Target: HD-GYP domain-containing protein from Gammaproteobacteria.

Target sequence: MAEATGRKPPEEVKKPEYSYTANALIEAYDVISRSRRYEQGAPLALGIADLNAYCEQYELPVERYIFNAVIFDLDNQFIDEAYKKMKKKSA

Starting binder sequence: MSRLKRQLMLLQRVVAFFGKILRSGRRGGRSARLLRRERRIAKREVVYLAPLVAEEEAEAAAAQQ

Predicted structure:
């Protein structure tokens, strides 16, 4: 960009910094989701063992009970939406 | 679904869940203050991302014409 010139062009002040906590939770969900199993093309929900494996390797941005609840909430919505799409196509 | 829209949707859900935790009253003191701050920042990210996602969807719709 402009780093080689030693001068900094005026940049628009971007309104938000990003939330480390929220983004770390989303990133964790993405990493854990790589372990998702499928049965006959349908996604299976993540289980506590999947979360445990992540927590052994990474520090968490929140207490474990919050981490579990957030990840499961994100996953529940993914599973619900996936199954709704399948039922919609079948109907 | 685009990566940007996926990020927006996930972030919106996290913001809503943080709100649930804060309303529950189970966290107090510094922990509640930190979570409230993080939620506020994440809400600003949602406000920032929403028009970008809308613009992306409008461009995709126009390209399908």

All structures here are computed, and the effect of each swap is inferred from those predictions rather than measured.

## Round 1: L11→F

What happens when L11, in the binder's first helix, becomes phenylalanine?

Prediction: A large loss, so the starting design remains the reference. Leucine rests against target I26, whereas the variant cannot be placed on the target with confidence. The ring may be too bulky for this spot, though no reliable structure is available to show it.

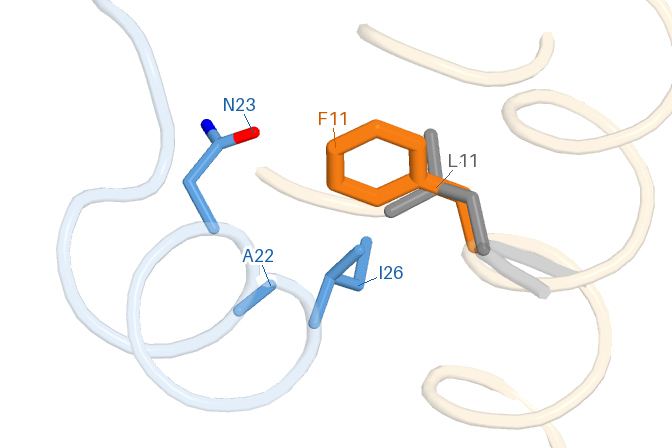
L11→F near target A22, N23 and I26, with the old side chain gray, the new one orange and target residues blue. Throughout, dashed lines are the polar contacts of just the one model drawn; a bond that most other predictions lack is treated as absent in the text.

## Round 2: S31→M

How does methionine compare with S31 in the binder's second helix?

Prediction: It ranks higher, and S31→M joins the reference. Serine only grazes target E63, while methionine lies against V62, E63 and I66. The longer, nonpolar side chain probably covers a hydrophobic patch that serine cannot reach.

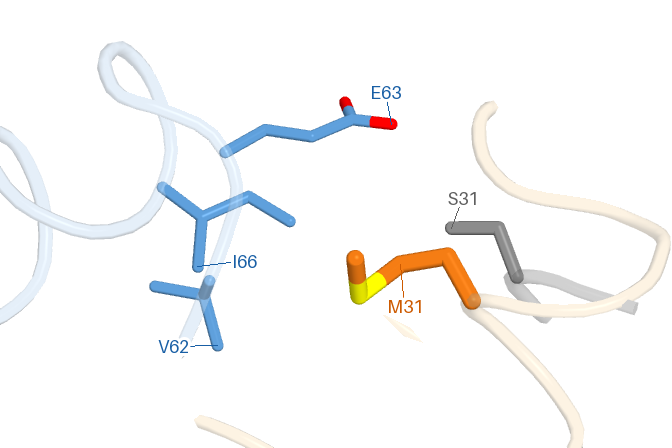
S31→M beside target V62, E63 and I66.

## Round 3: F17→M

What follows when the binder's first helix trades F17 for methionine?

Prediction: A gain, and the reference now carries S31→M + F17→M. Phenylalanine contacts target A69, V70 and D73; methionine keeps A69 and D73, while binder F18 picks up V70. A flexible chain may let the neighboring ring settle better, apparently outweighing the loss of the salt bridge between binder R27 and target E63.

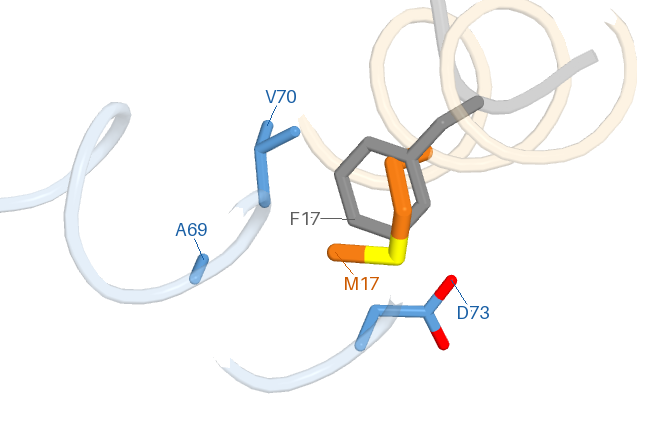
F17→M with target A69, V70 and D73.

## Round 4: E45→F

How does the binder fare with phenylalanine replacing E45 in its second helix?

Prediction: It ranks about level, and E45 stays. Glutamate touches target Y18 and hydrogen-bonds to N23 and the S19 backbone. The ring cannot form those bonds and instead lies along target K15, P16 and Y18. Among other shifts, binder Q7 loses its bond to target N23 and binder R26 meets target Y65. New packing may offset the lost polar contacts.

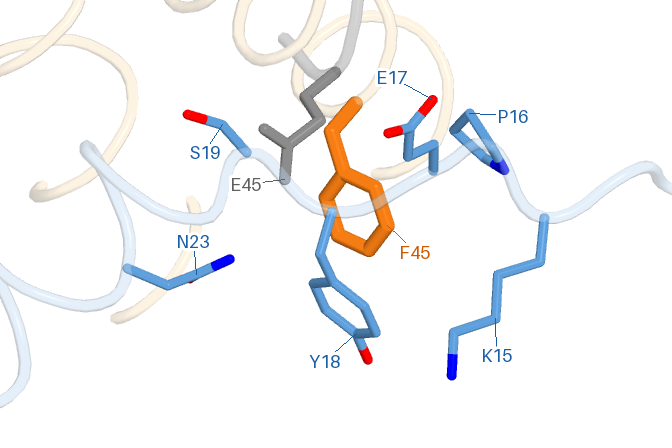
E45→F alongside target K15, P16, Y18, S19 and N23.

## Round 5: L34→K

What does lysine do in place of L34 in the binder's second helix?

Prediction: No real change, so the reference keeps leucine. L34 brushes target T21 and P61, while lysine donates a hydrogen bond to the P61 backbone. Such a bond may only repay the cost of drawing a charged group away from water.

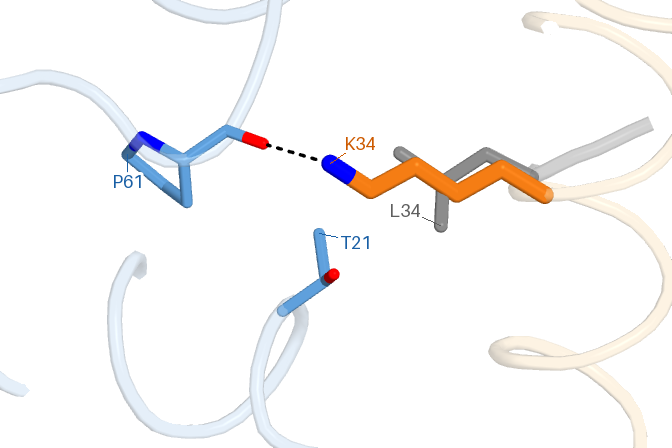
L34→K near target T21 and P61.

## Round 6: R27→L

What if R27, in the binder's loop, becomes leucine?

Prediction: The variant roughly matches the reference and is set aside. Arginine has had no stable target partner since round 3. Leucine reaches target I66, and binder R26 meets target Y65, but these loop contacts seem to add little.

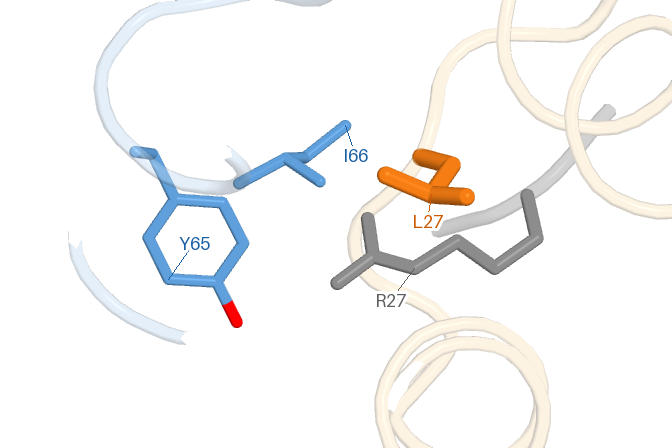
R27→L beside target Y65 and I66.

## Round 7: E38→T

How does threonine perform in place of E38 in the binder's second helix?

Prediction: It ranks far lower, and E38 is retained. Glutamate hydrogen-bonds to target S19 and T21 and to the backbone of Y20 and T21, where a target helix begins. Threonine merely rests against T21 and A22, and binder L10 and V14 also lose some packing. A carboxylate suits the exposed backbone NH groups at the start of a helix, and a short, neutral side chain probably cannot replace that cap.

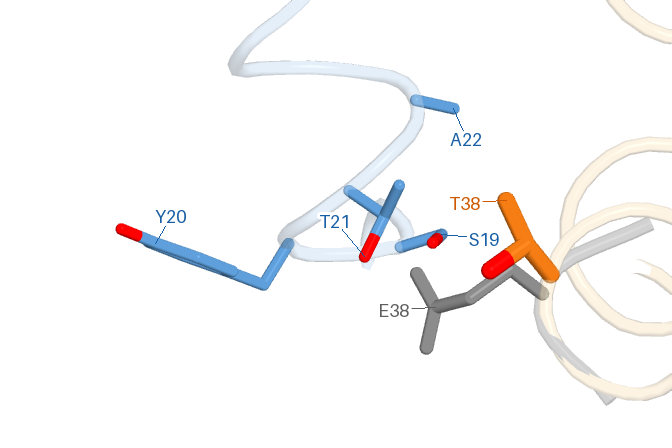
E38→T with target S19, Y20, T21 and A22.

## Round 8: Y48→F

What comes of changing Y48, in the binder's second helix, to phenylalanine?

Prediction: Essentially a tie, leaving tyrosine in place. Both rings lie against target P16, and phenylalanine also contacts K15. The tyrosine hydroxyl appears to contribute little.

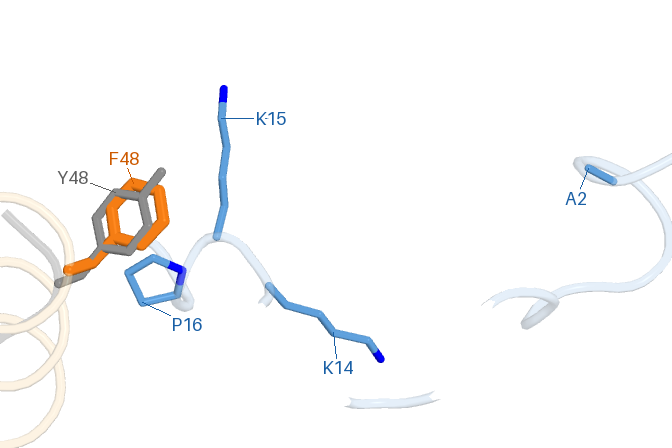
Y48→F near target K14, K15 and P16.

## Round 9: L35→V

Does shortening L35 to valine in the binder's second helix alter the ranking?

Prediction: Hardly at all, and L35 remains. Leucine skims target V62 and I66, valine only I66. Binder L10 and F18 lose contact with target Y29 and T21, respectively, at no evident cost. Position 35 seems peripheral to the interface.

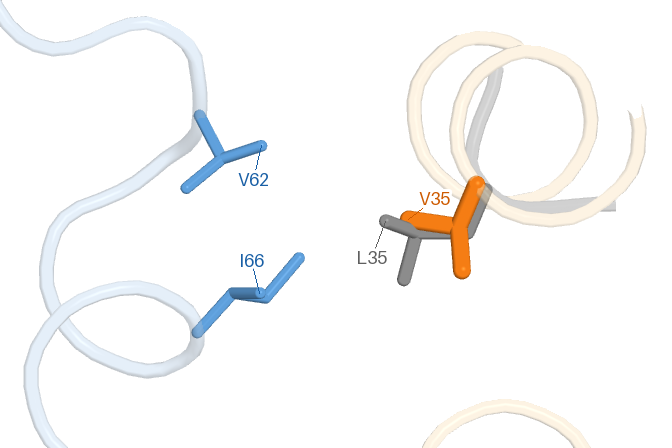
L35→V beside target V62 and I66.

## Round 10: V14→I

Where does the binder rank with isoleucine replacing V14 in its first helix?

Prediction: About even with the reference, which keeps valine. Both residues sit against target A22, I26 and L74. Isoleucine's extra carbon extends the contact to V70, but binder F18 loses target A22, so packing may simply be redistributed.

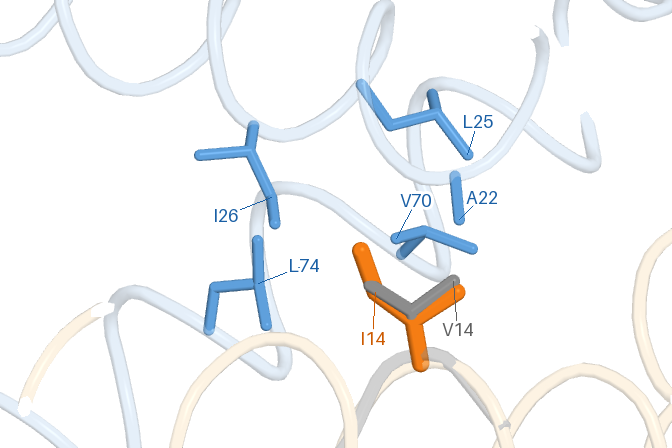
V14→I among target A22, L25, I26, V70 and L74.

## Round 11: I41→Y

What is the effect of swapping I41 for tyrosine in the binder's second helix?

Prediction: Neither a gain nor a loss, so I41 stays. Either side chain lies along target loop residues E17, Y18 and S19, though with tyrosine, binder L10 and V14 shed some packing. The loop seems to accommodate a ring without offering it new partners.

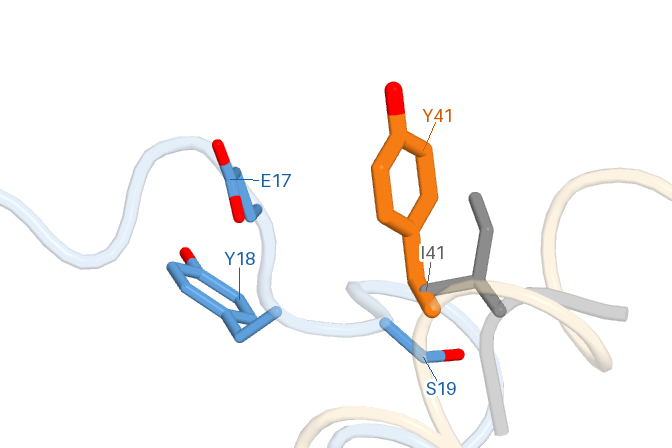
I41→Y along target E17, Y18 and S19.

## Round 12: E38→L

How does leucine fare in place of binder E38?

Prediction: It underperforms by a wide margin in silico and is dropped. Glutamate bonds to target S19, Y20 and T21, whereas the leucine variant has no reliable modelled placement. Leucine is close in size but its side chain cannot hydrogen-bond. Together with the threonine result, this suggests that the site needs both reach and suitable polar chemistry.

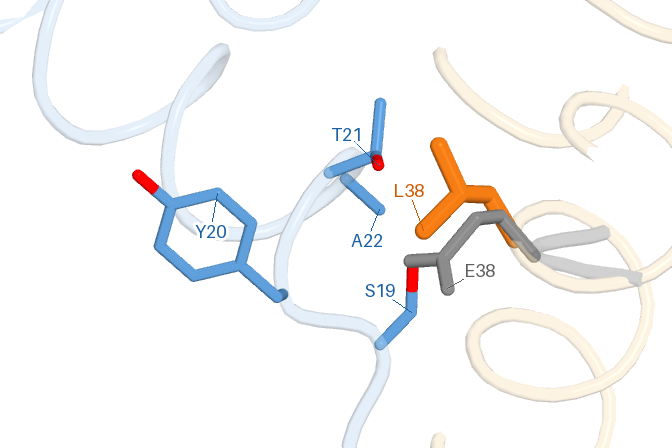
E38→L, overlaid on the reference's pose, with target S19, Y20, T21 and A22.

## Round 13: R27→I

What happens when isoleucine replaces R27 in the binder's loop?

Prediction: The ranking holds steady, and arginine is kept. Isoleucine touches target Y65, where arginine has no lasting contact. As with leucine, a nonpolar contact from this loop appears to count for little.

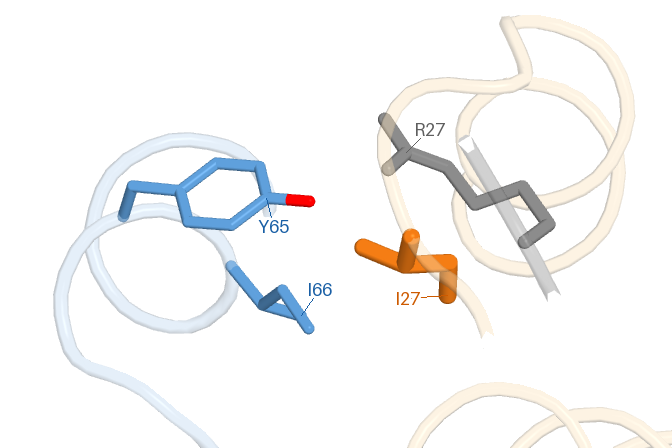
R27→I near target Y65 and I66.

## Round 14: R13→Y

How does tyrosine compare with R13 in the binder's first helix?

Prediction: The two perform alike in silico, so the reference stands. Tyrosine gives up arginine's salt bridge to target D73 but preserves the packing against L74 and Q77. The charge pair may be dispensable, or the ring may compensate for it.

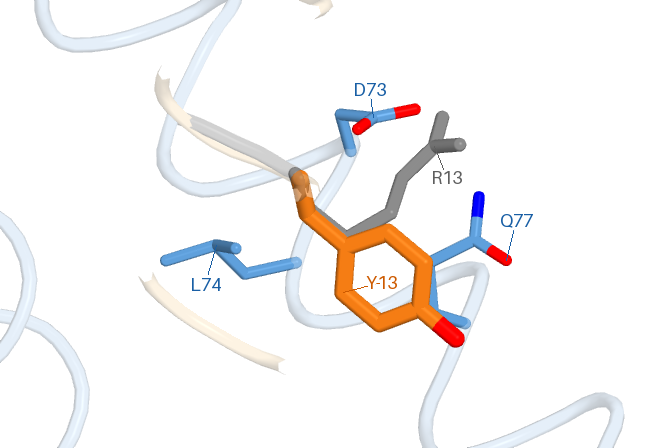
R13→Y with target D73, L74 and Q77.

## Round 15: Y48→V

What if binder Y48 gives way to the smaller valine?

Prediction: No appreciable shift, and the swap is not adopted. Tyrosine leans on target P16, which valine scarcely reaches. Aromatic rings often pair well with proline, but this pairing seems to carry little weight.

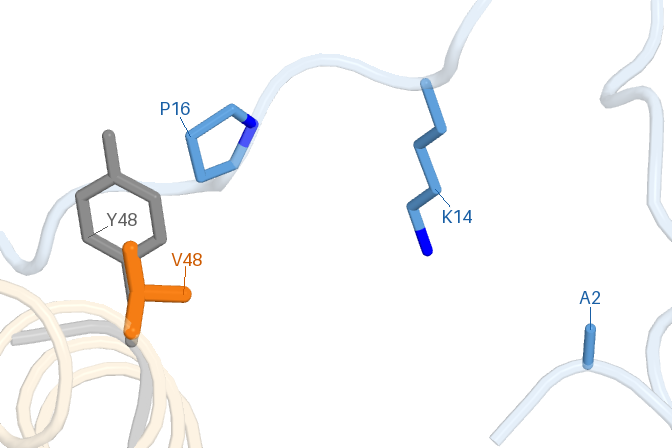
Y48→V near target A2, K14 and P16.

## Round 16: Y48→A

What results from trimming binder Y48 to alanine?

Prediction: Another near tie, with Y48 retained. Alanine loses the contact with target P16 and finds no steady replacement. Taken with phenylalanine and valine, this suggests that predicted binding depends little on side-chain size here.

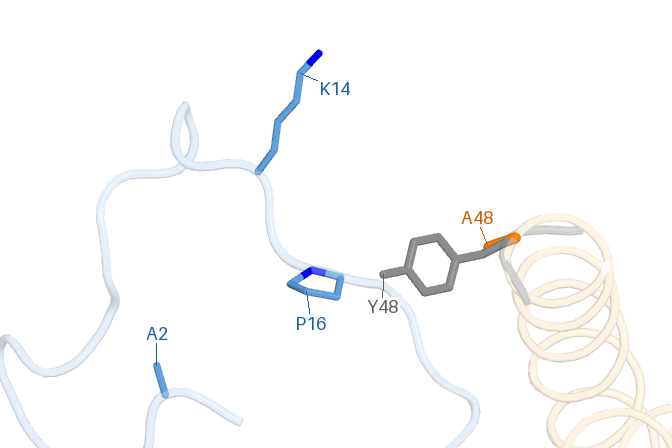
Y48→A with target A2, K14 and P16.

## Round 17: Q7→R

How does arginine do in place of Q7 in the binder's first helix?

Prediction: It ranks alongside the reference, which keeps glutamine. Both hydrogen-bond to target N23, which may explain the similarity. Elsewhere, binder V14 and F18 lose some packing and E45 loses its bond to the target S19 backbone, without a clear penalty.

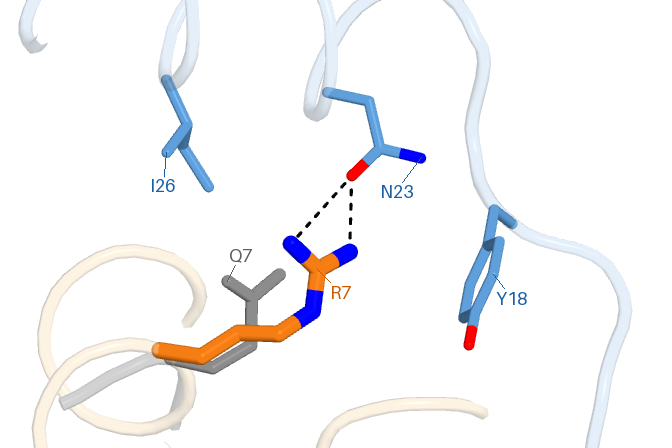
Q7→R beside target Y18, N23 and I26.

## Round 18: V47→A

Does replacing V47 with alanine in the binder's second helix matter?

Prediction: The outcome is much the same, and valine stays. Neither residue makes a persistent contact with the target, so the smaller side chain presumably leaves the interface undisturbed.

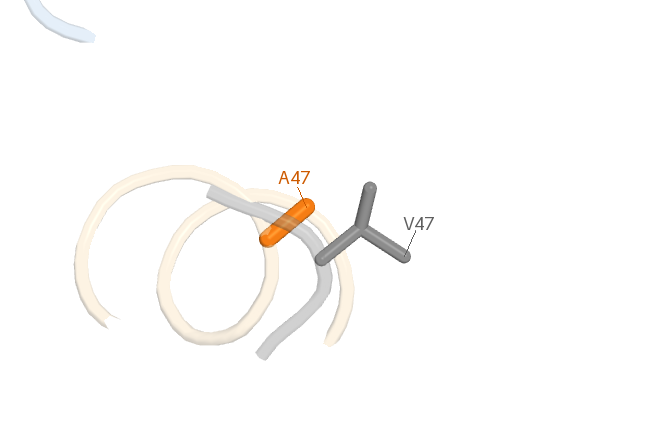
V47→A, with no target residue close enough to be drawn.

## Round 19: L52→V

What does valine do in place of L52 in the binder's second helix?

Prediction: It makes no notable difference and is not carried forward. Neither side chain steadily engages the target. Valine generally suits helices less well than leucine, but no such cost is apparent here.

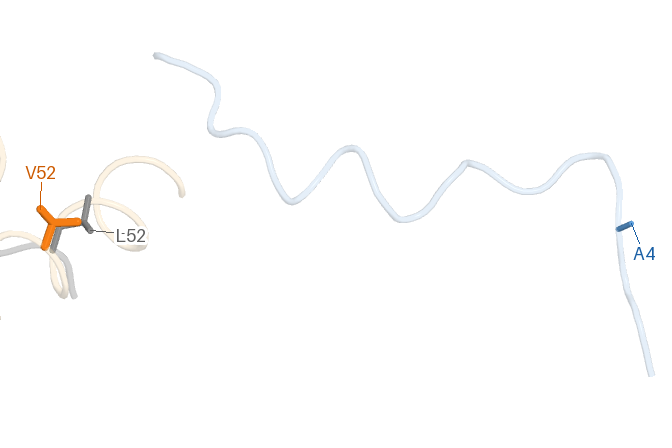
L52→V with target A4.

## The best design

The best design carries S31→M + F17→M. It ranks far higher than the start, and its interface is predicted with confidence.

Final binder sequence: MSRLKRQLMLLQRVVAMFGKILRSGRRGGRMARLLRRERRIAKREVVYLAPLVAEEEAEAAAAQQ

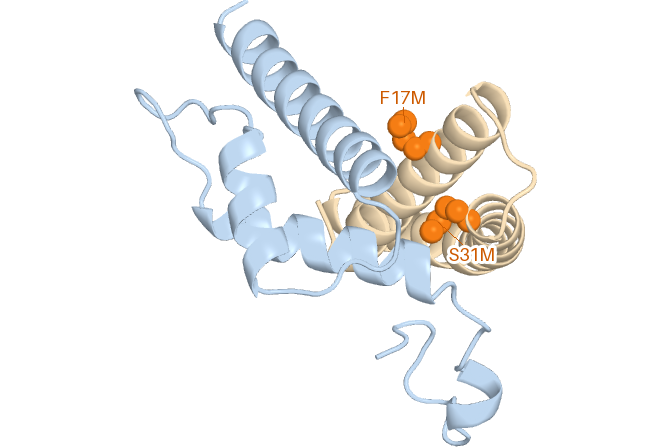
The whole final complex, with the target pale blue, the binder pale orange and the changed side chains, M17 and M31, as orange spheres.

## What this target wants from a binder

The predictions favor a polar anchor beside closely fitted nonpolar packing. The anchor is glutamate at binder position 38, hydrogen-bonded to target S19, Y20 and T21. The packing comes largely from binder L10, L11, V14 and F18, which together cover target A22, L25, I26, V70 and L74. Flexible methionine is favored over phenylalanine at binder position 17, against target A69 and D73, and over serine at position 31, against target V62, E63 and I66.

Binder positions 7, 13, 14, 27, 34, 35, 41, 45, 47, 48 and 52 tolerate the swaps tried without improving, so an added contact alone does not ensure a predicted gain. Binder R6 pairs with target D30 and binder I21 rests on target I66, but their importance is untested, as is that of L10 and F18.

The predictions argue most strongly against replacing the binder's E38 anchor with a short or nonpolar side chain, as with threonine and leucine, and against putting a bulky phenylalanine ring at position 11.